# Shaping a helical minibinder against rubrerythrin

The binder covers a mostly helical surface of rubrerythrin from Thermodesulfobacteriota, where nonpolar side chains lie beside acidic ones and stretches of loop. The binder has 75 residues, and its two helices both reach this surface. All structures and binding effects here are computed predictions, with no experimental measurements behind them.

Target sequence: MASIFKAADVALAAMEVEQRGKAFYDHLVEVSEDPRTKELFAYLAEEEVAHENTFREMYDRIKDVAMPAWCNEEEFLNYLRSLIDTHTLFVYGDLEVVKEKVKTREDAMRLAMSFEKDSILFFKEMKDFVPESEKKHVEECIEEERSHLRKLTGMR

Starting binder: QSIEDQIAYATVVLMFLALVLRKLRRQLRILEDILDDDPDDDDVKRKISSVRRRISFVRRFQAFFKRKLRELESQ

Predicted starting complex, target first:
Amino acid sequence: MASIFKAADVALAAMEVEQRGKAFYDHLVEVSEDPRTKELFAYLAEEEVAHENTFREMYDRIKDVAMPAWCNEEEFLNYLRSLIDTHTLFVYGDLEVVKEKVKTREDAMRLAMSFEKDSILFFKEMKDFVPESEKKHVEECIEEERSHLRKLTGMR
Amino acid sequence: QSIEDQIAYATVVLMFLALVLRKLRRQLRILEDILDDDPDDDDVKRKISSVRRRISFVRRFQAFFKRKLRELESQ
Repeated sequence: MASIFKAADVALAAMEVEQRGKAFYDHLVEVSEDPRTKELFAYLAEEEVAHENTFREMYDRIKDVAMPAWCNEEEFLNYLRSLIDTHTLFVYGDLEVVKEKVKTREDAMRLAMSFEKDSILFFKEMKDFVPESEKKHVEECIEEERSHLRKLTGMR
Repeated sequence: QSIEDQIAYATVVLMFLALVLRKLRRQLRILEDILDDDPDDDDVKRKISSVRRRISFVRRFQAFFKRKLRELESQ
């Protein structure tokens, strides 16, 4: 039976991506010895939880939608599976690179601030295509991320 | 399949692609920082090229779904 990607399947993939992100940062908290570095990785882990919750809430309003006929491209389905299954790129690549790069508190702060800026960009992109009823919620997420960036900048 | 259902599906896919793009951008920034510290690291250069190709591919799918979403919303 050919796989059919319902909206539920795509949403589960998105939540899996966010859960892997949290697991990654939780691991870094456990292996880091510097308390300030642990705190920053714990902060990043909480960011992944916040993003997962935002996506779950939006999905709960959209579920039970089948893939449209104009979207039955094998290339897309294979690519989506590849993105979900890029274990090395998402988990091992990020972990290995972060361990190599994050050796000091200054490194961890730079990474956290960069990730916060990426989160702001992420929510700004979502705002362009989510329903009007969701735009105010997304704007609140953007402002929350900006507040986090200001806090990180002050902690330097 | 109703127009509303098609819009909903496209929206969920766009949300997912945005998540993937954020992840790839984060990886690219880290790799670029590493390359700045060691400009002759050929392994890092190859990883950067791979990540950039994936970003381009994701953006192609984003453009498709954004265009489709606009078409659906104009109906």

Each variant is compared with the baseline, the best design up to that point. Substitutions are always in the binder.

## Along the helices

What does R22H do in the middle of the first helix? Predicted binding is improved, and H22 enters the baseline. Arginine forms salt bridges with target E18 and E48 and rests against D118 and F122. Histidine gives up the bridges but lies against target D118, S119 and F122, while binder K23 picks up E18. A compact ring may fit this spot better, with the neighbouring lysine serving the acids.

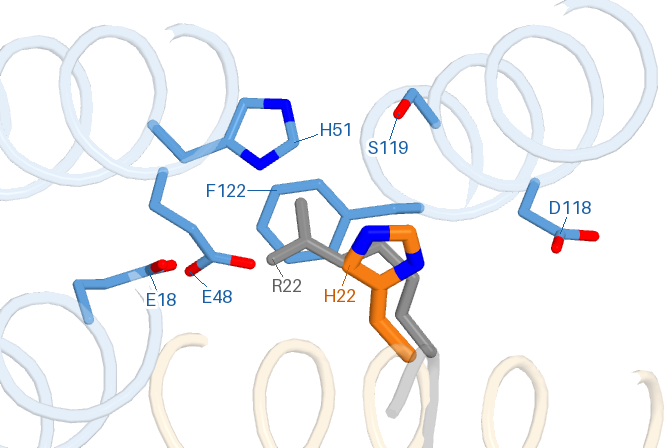
R22H near target E18, E48, D118, S119 and F122, with the old side chain gray, the new one orange and target residues blue. Dashes in these pictures mark polar contacts in a single prediction; only those that persist from model to model count as bonds in the text.

How does D33P fare farther along that helix? Predicted binding is unchanged, so D33 stays. Aspartate touches target K101, whereas proline finds no lasting partner. Proline also tends to disrupt helices, so this position appears to contribute little.

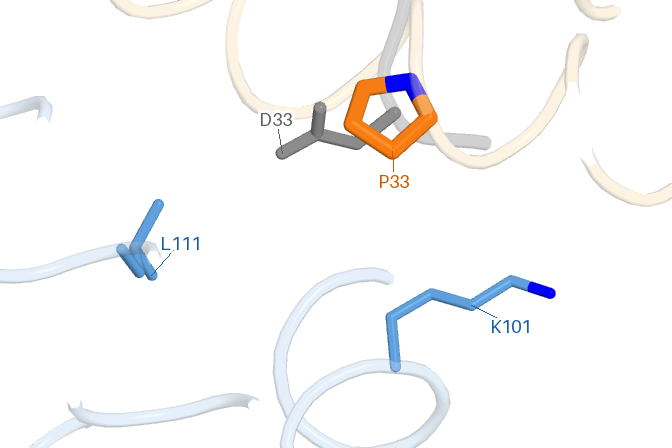
D33P beside target K101 and L111.

What happens when Y9F removes a hydroxyl early in the first helix? The variant ranks level with the baseline, which keeps Y9. Both rings nestle against target K6, A7 and the loop from V65 to P68; phenylalanine trades C71 for F5. The ring probably matters more than its hydroxyl.

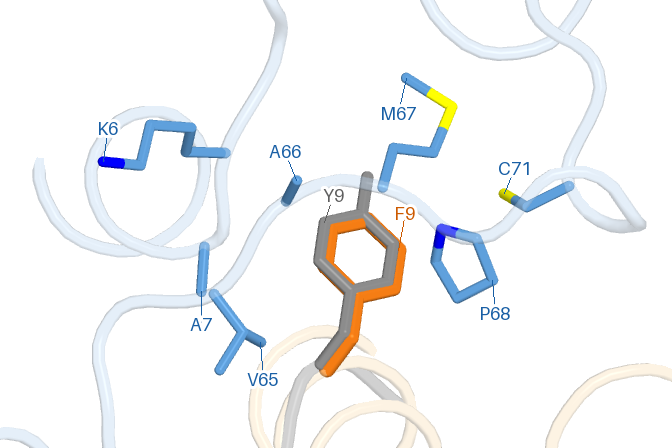
Y9F among target K6, A7, V65 to P68 and C71.

What follows from K68D, in the second helix? It is predicted to weaken binding greatly and is not kept. Lysine lies against target W70, where its long chain and positive charge suit an aromatic ring, as a short, negative aspartate would not. That explanation is tentative, because the variant cannot be placed reliably on the target and its contacts are unknown.

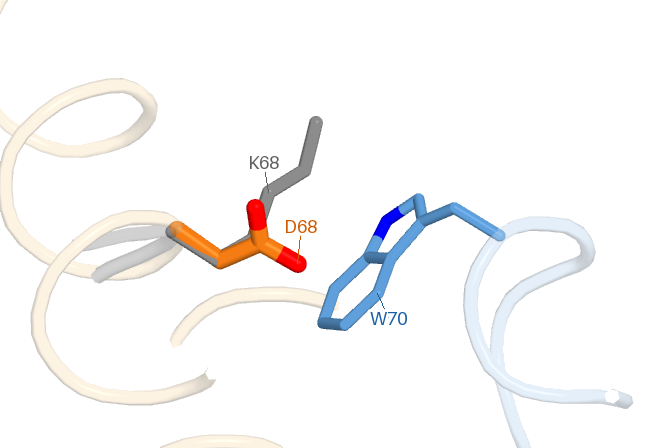
K68D near target W70, with the variant overlaid on the earlier design's pose.

## Near target F55, M58 and the central acids

How does M15R affect the first helix's contact with a nonpolar patch? Predicted binding stays the same, and M15 remains. Methionine meets target F55, M58, M126 and F129. Arginine keeps all but F129, reaches V130, hydrogen-bonds to T54 and pairs with E134, but also approaches the positive R61. Repulsion and the cost of shielding a charge from water may cancel the gains.

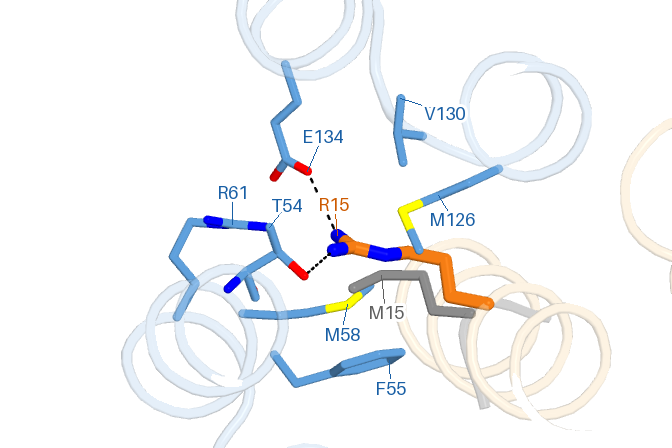
M15R among target T54, F55, M58, R61, M126 and E134.

What comes of K23R, which exchanges one positive side chain for another? The ranking holds steady, and lysine is retained. Arginine preserves the salt bridge with target E48 and the contact with F90, but lets go of E18 and V17. The full set of lysine contacts is apparently dispensable.

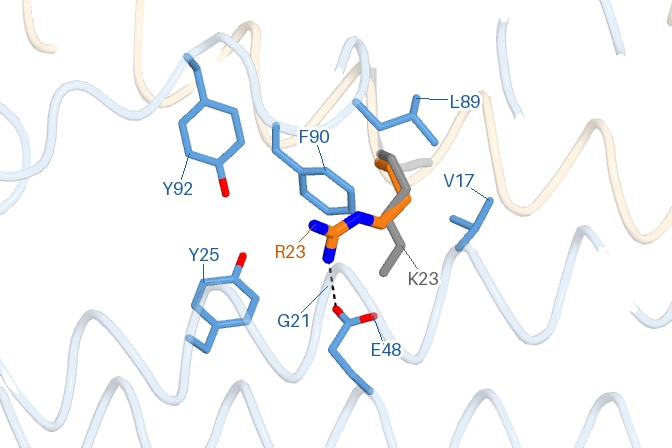
K23R near target V17, E48 and F90.

What is the effect of V12W, a turn before position 15? It is predicted to destabilize the complex and is dropped. Valine sits among target A7, V10, A11, Y59 and I62. Tryptophan leaves V10 and extends to F55 and M58. Despite that longer reach, its bulk probably hinders the helix from settling against the target.

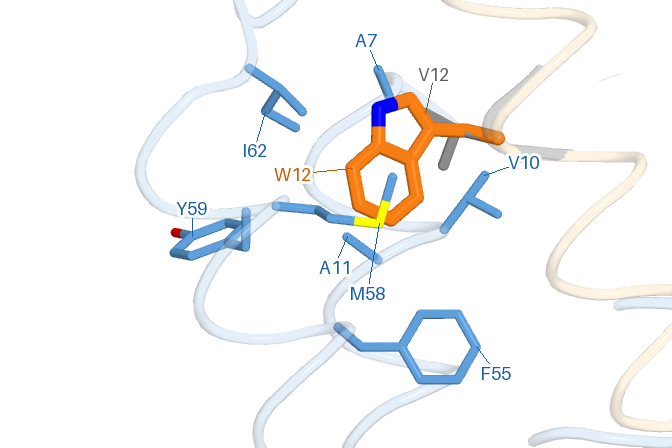
V12W among target A7, V10, A11, F55, M58, Y59 and I62.

Where does M15V leave the design? Predicted binding is unchanged, and the baseline stands. Valine still meets target F55, M58 and M126, losing F129. A short nonpolar group seems sufficient here.

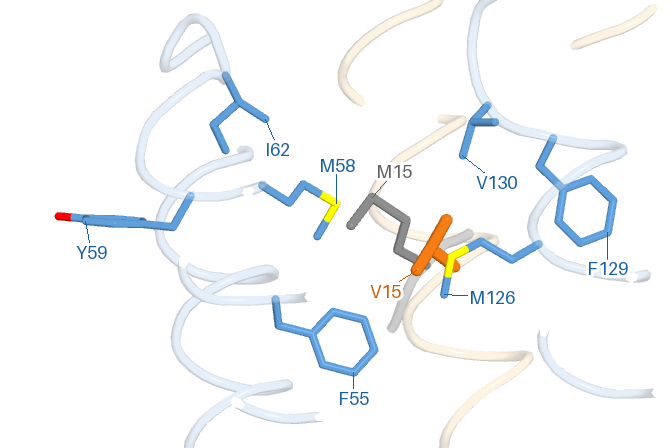
M15V near target F55, M58, M126 and F129.

What does V12A do? It is predicted to strengthen binding, so A12 joins H22 in the baseline. Alanine releases target V10 and A11 but keeps A7, Y59 and I62. Target Y59 now hydrogen-bonds with the binder backbone at A12 and F16, and touches binder M15. Together with the tryptophan result, this suggests that a small side chain lets the helix approach Y59 closely.

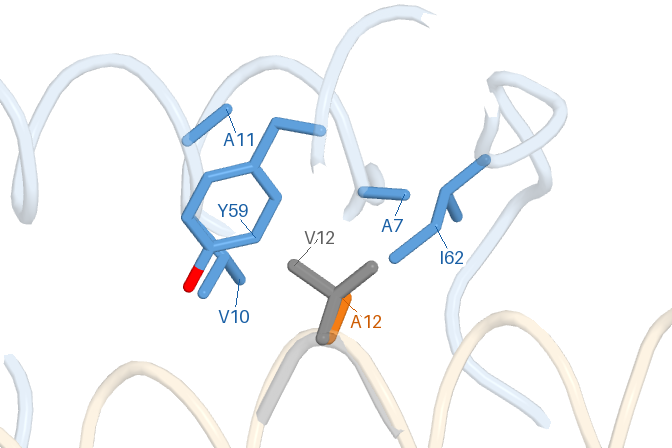
V12A among target A7, V10, A11, Y59 and I62.

With alanine at 12, how does M15W compare? It ranks lower, and methionine stays. Methionine now touches target M58, Y59 and F129; tryptophan keeps M58 and otherwise meets F55, M126 and V130. Binder A12 loses its hold on target Y59 and I62, including the hydrogen bond. The broad, rigid ring may disturb that close fit. Arginine and valine, though tried on the earlier baseline, are more flexible and smaller, respectively.

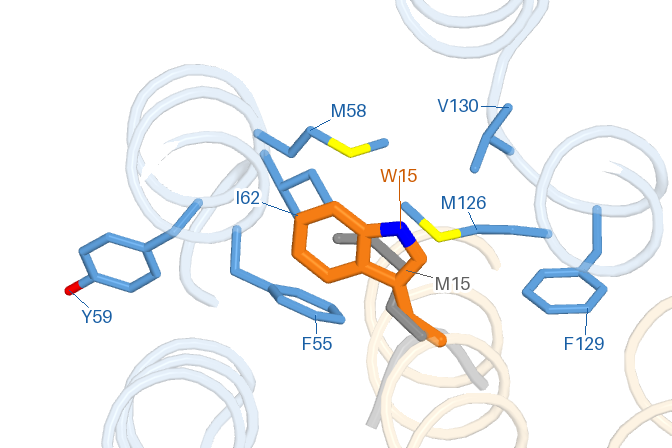
M15W among target F55, M58, Y59, M126, F129 and V130.

## The centre of the first helix

What changes with H22Y? Predicted binding is reduced, so H22 is kept. Tyrosine preserves the contacts with target D118, S119 and F122, adds H51 and hydrogen-bonds to S119. However, binder R26 loses its hydrogen bond to the backbone of target F115. Since histidine also outranks arginine, longer side chains may fit poorly here even when they add polar contacts.

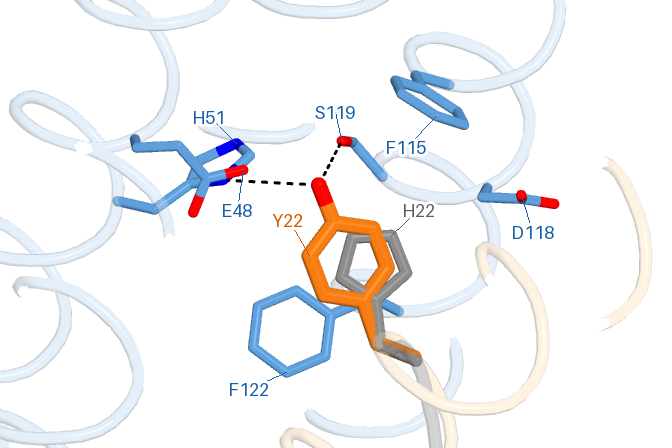
H22Y near target H51, F115, D118, S119 and F122.

How does the complex respond to R26F, a turn farther on? The substitution is predicted to stabilize it, and F26 is carried forward. Arginine pairs with target E48, touches F115 and hydrogen-bonds to S119 and the F115 backbone. Phenylalanine abandons the polar bonds and settles against target L111, S114 and F115. Covering this largely nonpolar patch is plausibly worth more than bonds for which a charged group must shed water.

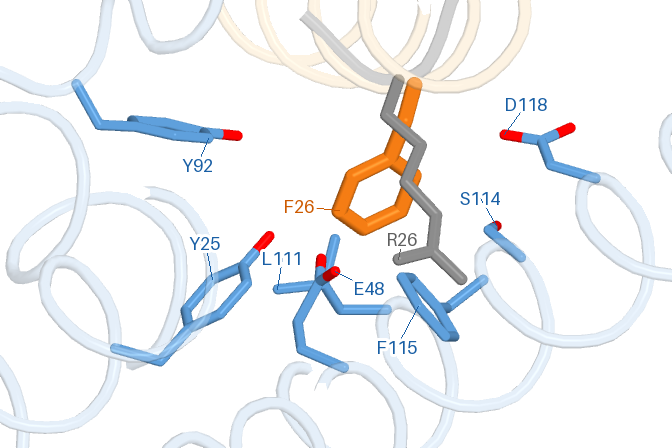
R26F near target E48, L111, S114 and F115.

What happens next door with K23L? It is predicted to impair binding, and lysine remains. Leucine keeps target V17 and F90 and adds E16 and a backbone hydrogen bond with R20, but cannot form salt bridges with E18 and E48. Binder A12 also loses target A7 and its hydrogen bond to Y59. The cost may come from lost charge pairing without enough compensation, or from a shift of the helix.

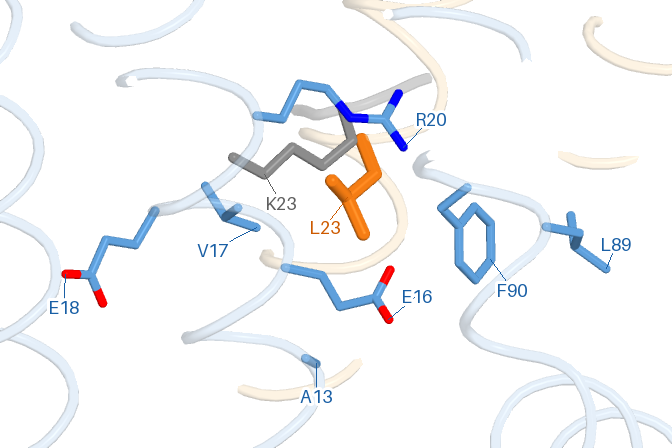
K23L near target E16, V17, E18, R20 and F90.

## Beside the target loops at W70 and F90

What does F65I do in the second helix? Predicted binding is unchanged, and F65 stays. Phenylalanine lies against target W70, C71 and F76, while isoleucine keeps the aromatic partners and loses C71. A nonpolar side chain seems adequate without a ring.

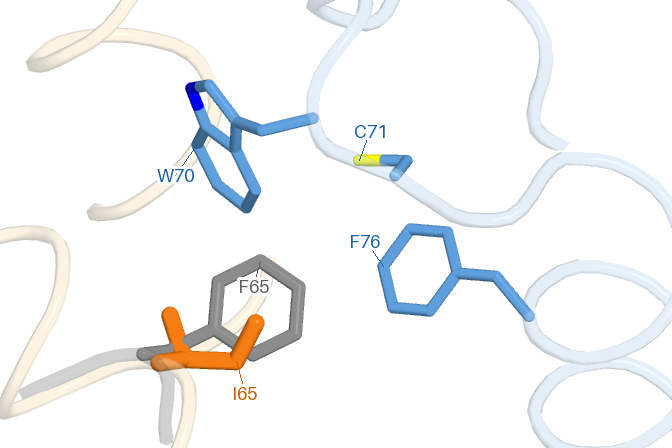
F65I beside target W70, C71 and F76.

Back in the first helix, how does Q27R perform? It ranks about the same and is not adopted. Glutamine touches target V91, whereas arginine forms a salt bridge with D94. Meanwhile, binder R60 loses its bridge with target E75, and binder R54 its backbone hydrogen bond with Y79. These changes may offset one another.

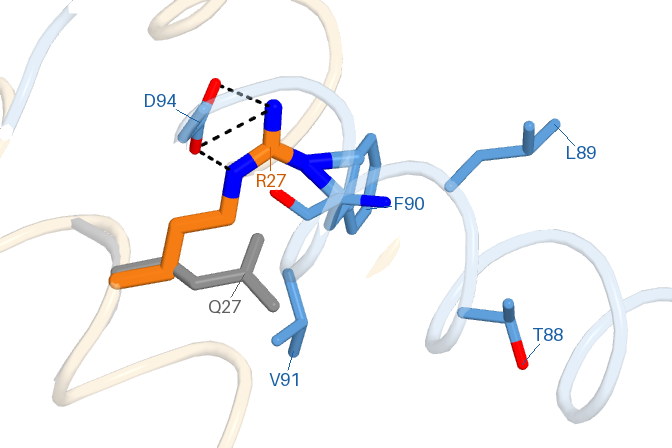
Q27R beside target T88 to V91 and D94.

What about F65L? There is no appreciable change in predicted binding, so the baseline holds. Like isoleucine, leucine meets target W70 and F76 but not C71, which supports the idea that several nonpolar shapes serve here.

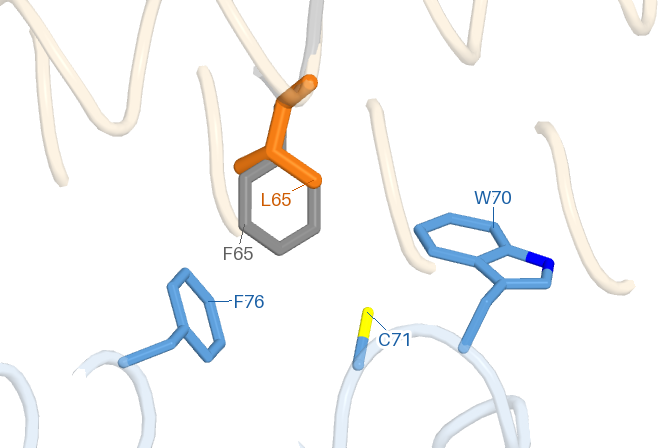
F65L beside target W70, C71 and F76.

What results from K23W? Predicted binding is again unchanged, and K23 is retained. Tryptophan loses the salt bridges with target E18 and E48, keeps V17 and F90, and spreads onto R20, G21 and F115. Charge is therefore not essential in the predictions, and its loss alone cannot explain the leucine result. The larger ring may recover through packing what leucine does not.

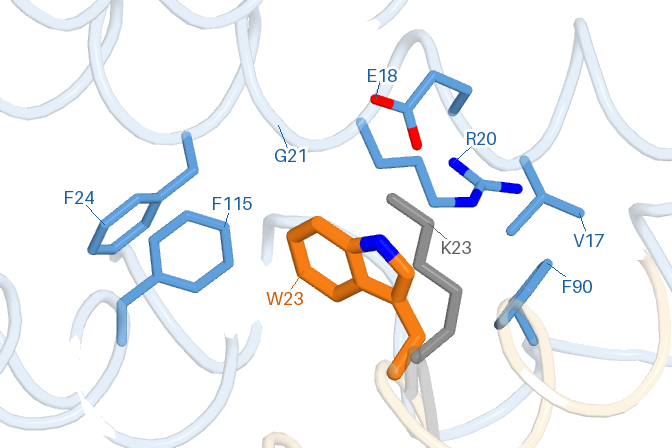
K23W among target V17, E18, R20, G21, F90 and F115.

## What this surface wants

The best design carries V12A + H22 in place of R22 + R26F, with every other position as it began. It ranks far higher than the starting binder, and its interface is predicted with confidence.

Final binder: QSIEDQIAYATAVLMFLALVLHKLRFQLRILEDILDDDPDDDDVKRKISSVRRRISFVRRFQAFFKRKLRELESQ

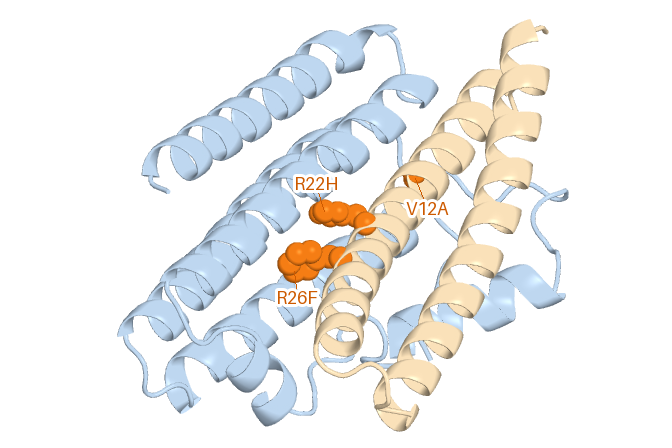
The whole final complex, with the target pale blue, the binder pale orange and side chains that differ from the start shown as orange spheres.

The predictions favor a close-fitting first helix: small alanine at 12 beside target Y59, compact histidine at 22 against target D118, S119 and F122, and phenylalanine at 26 over target L111 and F115. At 23 they accept either a positive side chain that reaches target E48 or a broad tryptophan ring. Binder F16, L19 and F61 also make nonpolar contacts, though they remain untested.

In the second helix, the predictions favor keeping K68 against target W70, with phenylalanine, leucine or isoleucine at 65. Position 9 takes tyrosine or phenylalanine, 15 takes methionine, valine or arginine, and 27 and 33 tolerate the substitutions tried.

They disfavor tryptophan at 12 or 15, tyrosine at 22, leucine at 23 and, most strongly though without a reliable structure, aspartate at 68. Added salt bridges and hydrogen bonds do not by themselves improve predicted binding; on this target, how well a side chain fits appears to count for more.